A tyrosine on one of the target's strands stands out at this site, offering both a ring to lean on and hydrogen bonds to a binder's backbone and side chains. The target is a bacterial glycosyl hydrolase family 13 catalytic domain-containing protein, or possibly one domain of it, and the binder is an 89-residue minibinder. All structures and binding effects here are computed, and none is measured.

Target sequence: MPGIPCLYYGTEQGLHGRWSDPAVREDPAVREALWGITPPFPQNSFFYREIQKITTIRNTEPALRYGRYYFRPVSGDGITFGVSPFYGGVLAFSRILNDQEVVVVANTSTSQSQSLDVILEIELSQENARYRILYSNQNTPAVPSPVRKTGTVIVHEVDGSIGNGPLHVVRVTLRPMEVQILRR

Starting binder: DDDDEERAELFESIFAFLFFDDPDEFLSFLEENDDNPLEAFRDFVAEVQRAAASDEDPDSVSPPVAFFLRNHRYQRRRNRFFRFRFRRR

A model of the two together, with the target as the first chain:
Amino acid sequence: MPGIPCLYYGTEQGLHGRWSDPAVREDPAVREALWGITPPFPQNSFFYREIQKITTIRNTEPALRYGRYYFRPVSGDGITFGVSPFYGGVLAFSRILNDQEVVVVANTSTSQSQSLDVILEIELSQENARYRILYSNQNTPAVPSPVRKTGTVIVHEVDGSIGNGPLHVVRVTLRPMEVQILRR
Amino acid sequence: DDDDEERAELFESIFAFLFFDDPDEFLSFLEENDDNPLEAFRDFVAEVQRAAASDEDPDSVSPPVAFFLRNHRYQRRRNRFFRFRFRRR
Repeated sequence: MPGIPCLYYGTEQGLHGRWSDPAVREDPAVREALWGITPPFPQNSFFYREIQKITTIRNTEPALRYGRYYFRPVSGDGITFGVSPFYGGVLAFSRILNDQEVVVVANTSTSQSQSLDVILEIELSQENARYRILYSNQNTPAVPSPVRKTGTVIVHEVDGSIGNGPLHVVRVTLRPMEVQILRR
Repeated sequence: DDDDEERAELFESIFAFLFFDDPDEFLSFLEENDDNPLEAFRDFVAEVQRAAASDEDPDSVSPPVAFFLRNHRYQRRRNRFFRFRFRRR
């Protein structure tokens, strides 16, 4: 059985290949550190400091632990919504538990900032309600953004079906390789 | 540049971590795709799109794809027939 070095997955072992080592990925202590907020381990790695921030948010937001997943089409022009191409696109999903919606949005472009409307659950996002950024891996300030109601739109759903509005949306601006978590 | 590669890999890991519910799913995904997790995640979502458009049986695809298909079908049914949050009164 590998020794203590397998417990330092936040060290400078290099991002490539750390997850391929069976001693790391099968170690119960590694699993506990990634999902627990209490197990002590070296937290001098930027990666694990970010994971700790996210774990703290998941522990305070039940929707991020127990909510159902909803894939959210996005739109640059506010009229045609669809799943952006992954290369250079934005991926968005909601997690919903009861009356709580938490939105995760990621800009997969390595070079282009994106500004997009993201579809919200219409019954949980009253017009002019304010969504705020709970987390950004690039420290975007938590400025509330208002929910807007669209006019008639065209929605290309994940399964290829066509939907129409009106929708409730929030505008999100993401720098390259930025992930944001938003909620009301 | 090493900083750019590290930032991209951090982004990929953070996004995968947010997407998966539990450590076994997260670690299994990264194990299978340890040299390019974001490209693998893009392929995973493309497979969900293909399976959803073909109306495949969730039992005929991998467990992560099946999970997403069931959630997607639930959302469609709810949006078309019920305008309330998912709870009964």

The binder's first helix lies across the target's helical Phe47, Ile51 and Ile54 and the strands bearing Phe93, Ile181 and that tyrosine, Tyr69. Each mutant is made from, and compared with, the parent, meaning the best binder so far.

Problem: What does F17R do in the binder's first helix?

Solution: Predicted affinity is higher, and this mutant becomes the parent. Phe17 touches target Leu34, Trp35, Ile51, Ile54 and Arg58. Arg17 keeps the isoleucines, and its backbone hydrogen-bonds to Arg58. Arginine's long stem can cover nonpolar surface while its charge stays in water, which may suit this spot, although the pose also shifts.

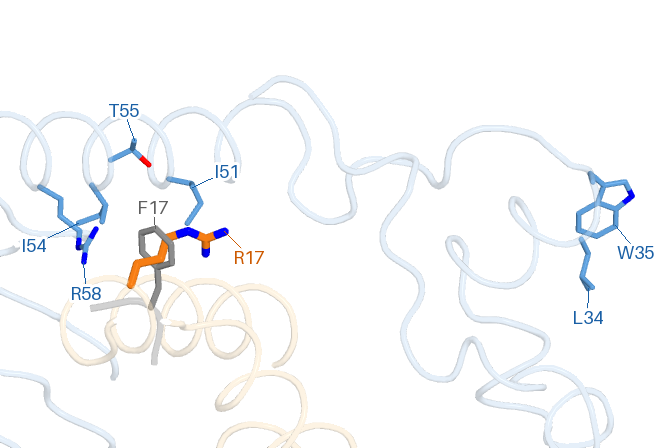
F17R near target Trp35, Ile51, Ile54 and Arg58, with the old side chain gray, the new one orange and target residues blue. These views use one predicted model apiece and draw its polar contacts as dashes; the discussion ignores those that don't recur across predictions.

Problem: How does the loop mutation F86L fare?

Solution: It ranks about the same, so the parent stays. Neither side chain holds a lasting contact with the target, which probably explains the indifference.

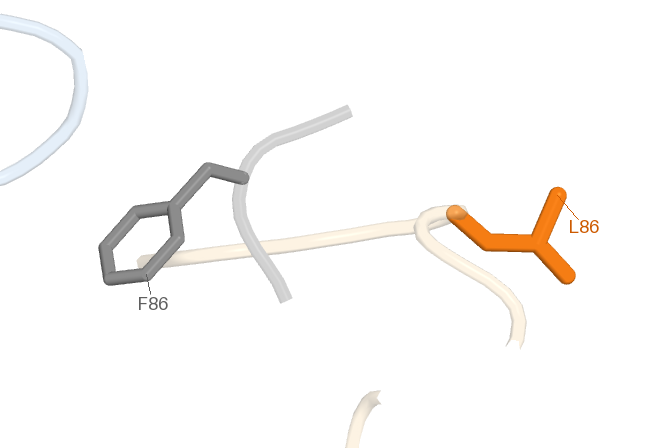
F86L, with the old binder overlaid on the new pose and no target residue near enough to draw.

Problem: What follows from E6Y, early in the first helix?

Solution: Predicted affinity is essentially unchanged, and the mutation is dropped. Glu6 has no stable partner, whereas Tyr6 rests against target Phe46 and Phe47 and hydrogen-bonds to the latter's backbone. Added contacts need not bring a predicted gain.

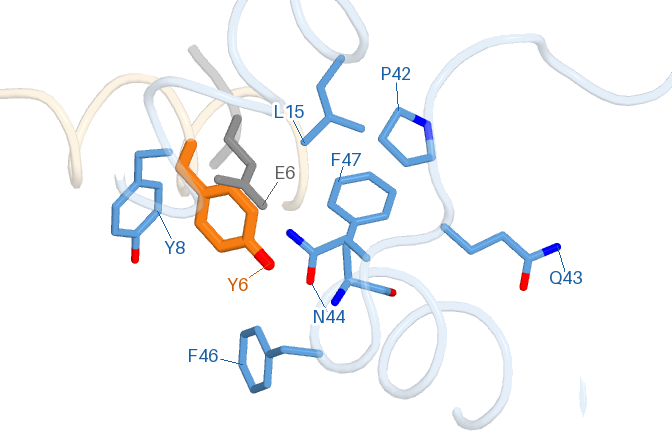
E6Y with target Asn44, Phe46 and Phe47.

Problem: What about R17Y + A53H, in the first and third helices?

Solution: The pair ranks worse. Tyr17 only grazes target Ile54 and Arg58, giving up Arg17's Ile51 contact and backbone hydrogen bond. Ala53 brushes target Val158 and Asp159, while His53 meets Gly160. The looser fit at 17 may matter, but the mutations cannot be judged separately.

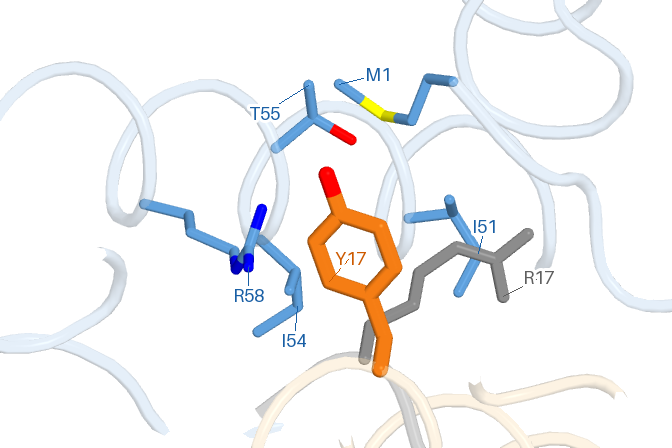
R17Y with target Ile51, Ile54 and Arg58.

Problem: How does R7Y + D21V, in the first helix and the following loop, compare?

Solution: Predicted affinity falls. Tyr7 lies against target Met177 just as Arg7 does. Val21 loses Asp21's light touch on target Arg58, Tyr69 and Arg95, and binder Phe67 and Phe68 let go of Tyr69 and Phe71. Removing a negative charge near arginines could hurt, though neither mutation is isolated.

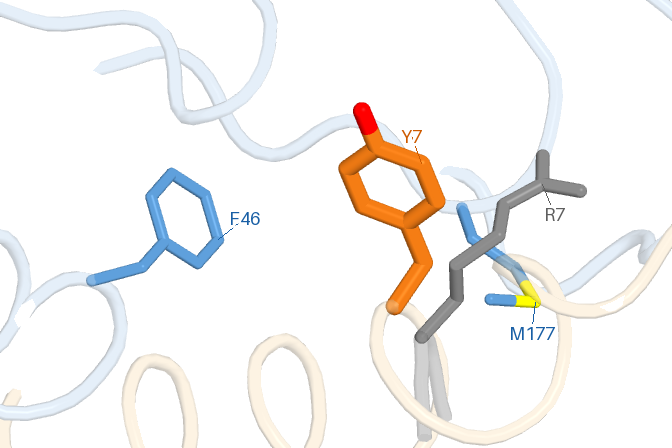
R7Y with target Phe46 and Met177, the old binder overlaid on the new pose.

Problem: What happens with L18K in the first helix?

Solution: It is predicted to diminish binding sharply. Leu18 nestles among target Ile54, Val104 and Ile181, while the lysine mutant cannot be placed reliably. Burying a charge among these hydrocarbon side chains is the likely cost.

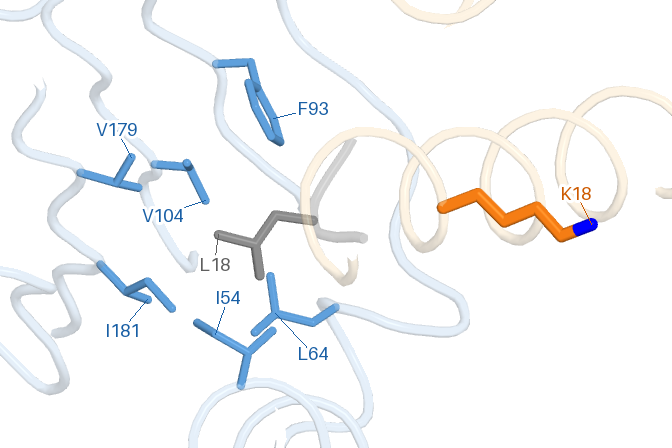
L18K with target Ile54, Val104 and Ile181, the mutant overlaid on the parent's pose.

Problem: What does R7D + F19K do to the same helix?

Solution: Predicted affinity is far lower. In the parent, Arg7 touches target Met177, and Phe19 sits against Tyr69, Phe71 and Phe93, its backbone hydrogen-bonded to Tyr69. No trustworthy pose emerges for the mutant. Lysine seems ill suited to that aromatic cluster, but Asp7 may share the blame.

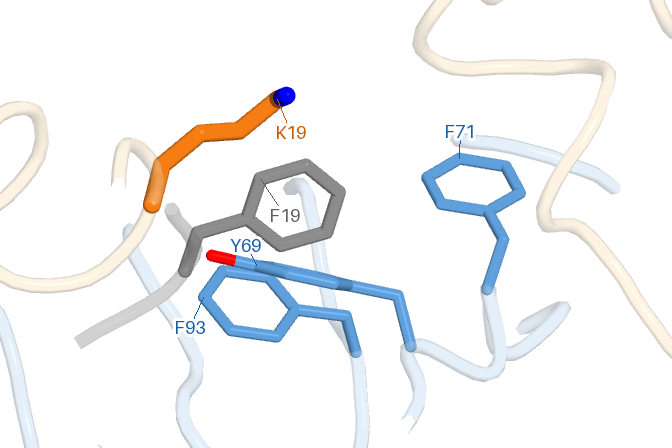
F19K with target Tyr69, Phe71 and Phe93.

Problem: Where does A46F + F81R, in the third helix and a late loop, lead?

Solution: It is predicted to boost binding greatly and becomes the parent. The mutated residues' contacts explain little: binder position 46 has no steady target partner before or after, and Arg81 just skims target Asp159, where Phe81 had no lasting contact. As the pose shifts, binder Phe11, Ser13 and Phe15 gain target Glu178, Phe47 and Ala106, respectively, while Phe19 leaves Tyr69. The benefit may be indirect and cannot be credited to either mutation alone.

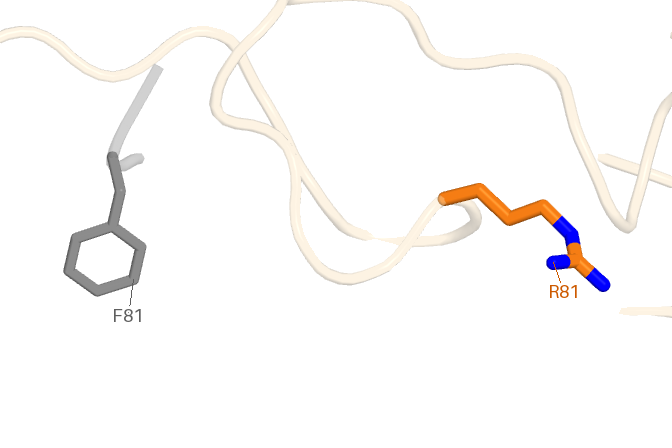
F81R, with the old binder overlaid on the new pose and no target residue near enough to draw.

Problem: How does E6R fare in the first helix?

Solution: It ranks far worse. Glu6 grazes target Asn44, whereas Arg6 leans on Gln43. Farther away, binder Leu18 loses target Arg58, and Asp21 loses its hydrogen bond to Tyr69. The charge reversal may unsettle how the helix sits, since the local change looks too small to explain the drop.

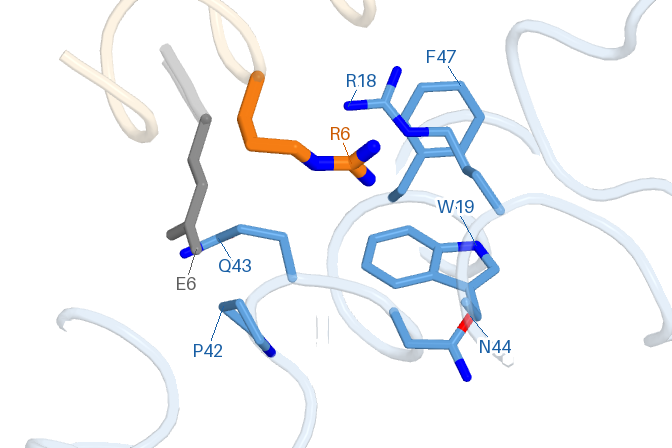
E6R with target Gln43, Asn44 and Phe47.

Problem: What is the effect of the loop mutation R76Y?

Solution: Predicted affinity is lower. Arg76 lies against target Glu121, while Tyr76 moves to Val158 and Asp159. Binder Asp21 swaps its Tyr69 hydrogen bond for a salt bridge to target Arg95, and binder Arg73 loses its backbone bond to target Phe71. A positive side chain plausibly suits these acidic loops better.

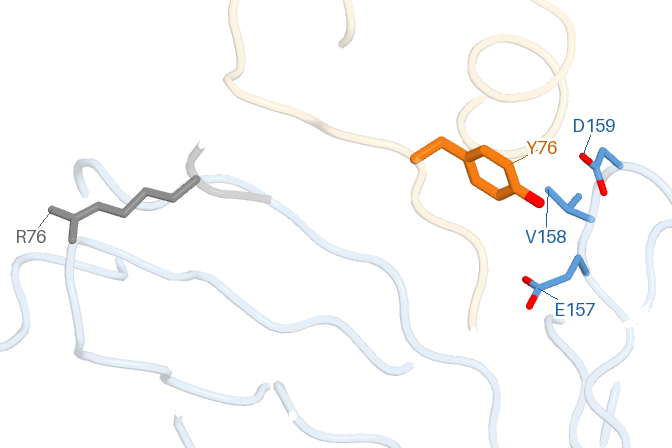
R76Y with target Glu157, Val158 and Asp159, the old binder overlaid on the new pose.

Problem: What does F41L do in the third helix?

Solution: It ranks worse. Phe41 spans target Leu91 and Thr108, but Leu41 scarcely reaches Thr108. Both are hydrophobic, so the ring's size and shape probably matter.

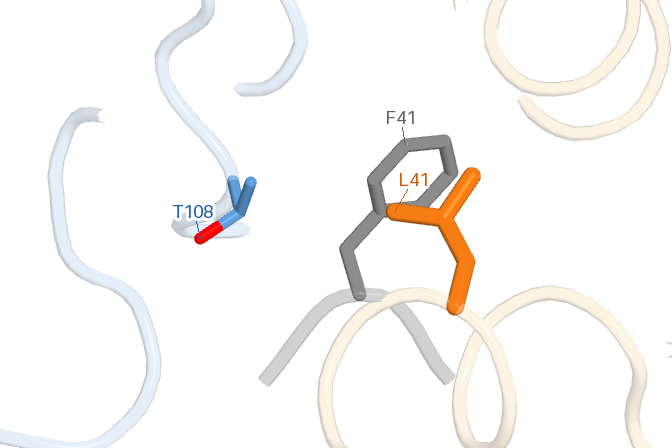
F41L with target Thr108, the old binder overlaid on the new pose.

Problem: How does F19L + A52E, in the first and third helices, turn out?

Solution: Predicted affinity falls, and the binder adopts a different pose. Leu19 touches target Tyr69 and Phe93 instead of Phe71 and Phe93. Ala52 rests on target Asp159, whereas Glu52 only brushes Phe71. Losing the ring, repulsion from Asp159, or both could be responsible.

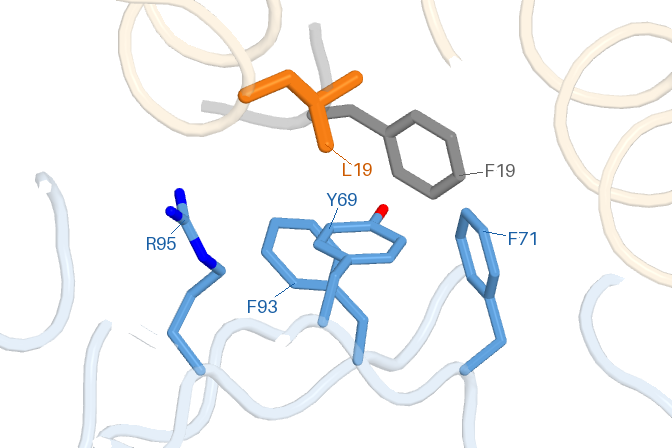
F19L with target Tyr69, Phe71 and Phe93.

Problem: What comes of E6K in the first helix?

Solution: The mutant ranks worse. Glu6's faint contact with target Asn44 disappears, and Lys6 finds no steady partner. Since arginine also ranks worse and tyrosine is neutral in an earlier parent, added positive charge seems a likelier cause than losing glutamate.

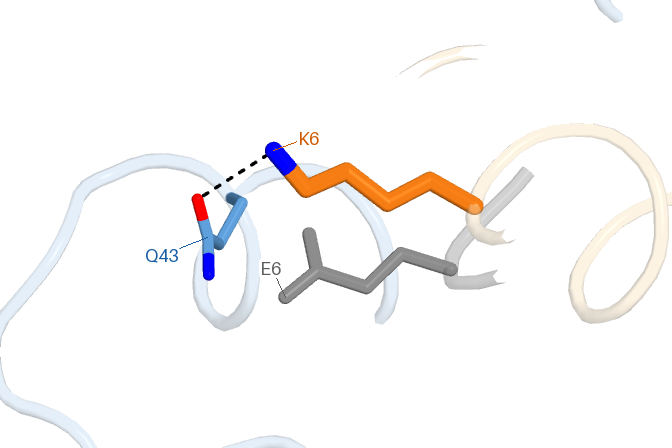
E6K with target Gln43, the old binder overlaid on the new pose.

Problem: What if R17F restores the first helix's original residue?

Solution: Predicted affinity drops steeply. Phe17 keeps Arg17's contact with target Ile51, adding Thr55 and a backbone hydrogen bond to Arg58, while binder Leu18 loses Arg58. These contacts do not explain the size of the loss, but arginine outranks phenylalanine in both backgrounds.

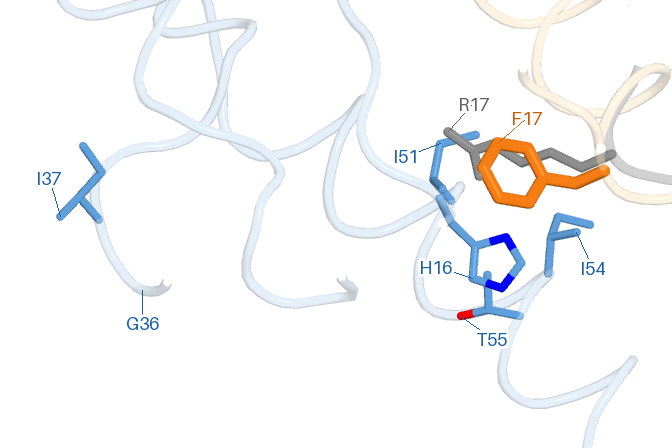
R17F with target Ile51, Ile54 and Thr55.

Problem: How does R17E + R85E, in the first helix and the tail, compare?

Solution: It is predicted to diminish binding markedly. Glu17 gives up target Ile51 and makes a backbone hydrogen bond to Arg58, while position 85 has no steady contact either way. Binder Asp21 and His72 both lose target Tyr69. Glutamate's shorter stem may cover Ile51 poorly, but the two charge reversals are not separated.

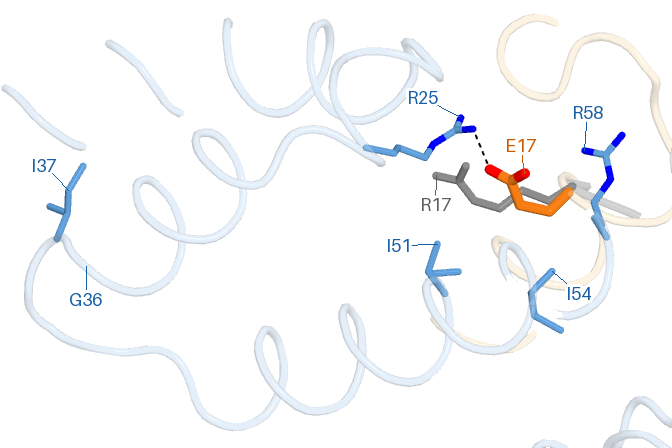
R17E with target Ile51, Ile54 and Arg58.

The best design overall carries F17R + A46F + F81R. It ranks far better than the start, and its interface is predicted with confidence.

Final binder: DDDDEERAELFESIFARLFFDDPDEFLSFLEENDDNPLEAFRDFVFEVQRAAASDEDPDSVSPPVAFFLRNHRYQRRRNRRFRFRFRRR

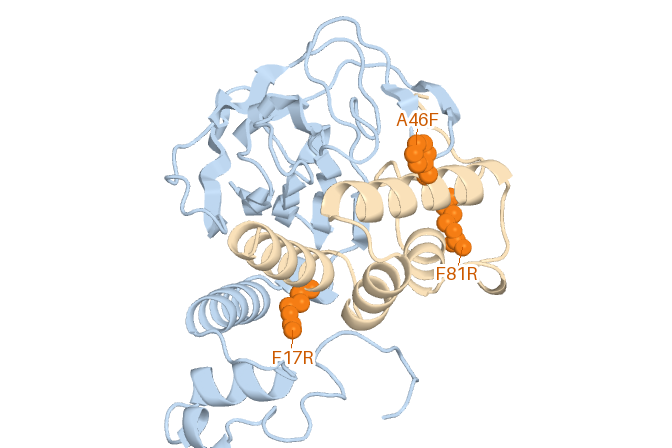
The final complex, with the target pale blue, the binder pale orange and side chains that differ from the start as orange spheres.

The predictions favor a hydrophobic face on the binder's first helix: Leu18 among target Ile54, Val104 and Ile181, and Phe19 against target Phe71 and Phe93, although position 19 is changed only in pairs. Binder Leu10, Phe11, Ile14 and Phe15 extend that face but are untested. In the third helix, the modelled preference is a ring at 41, over target Leu91 and Thr108.

Around this core, the predictions favor arginine at 17 beside target Ile51, arginine at 76 beside target Glu121, and binder Phe46 and Arg81 as a pair. Binder Asp21's hydrogen bond to target Tyr69 also looks worth keeping, as several lower-ranked mutants lose it. The computed results argue against a buried charge at 18, a positive charge at 6, phenylalanine at 17 and a smaller side chain such as leucine at 41.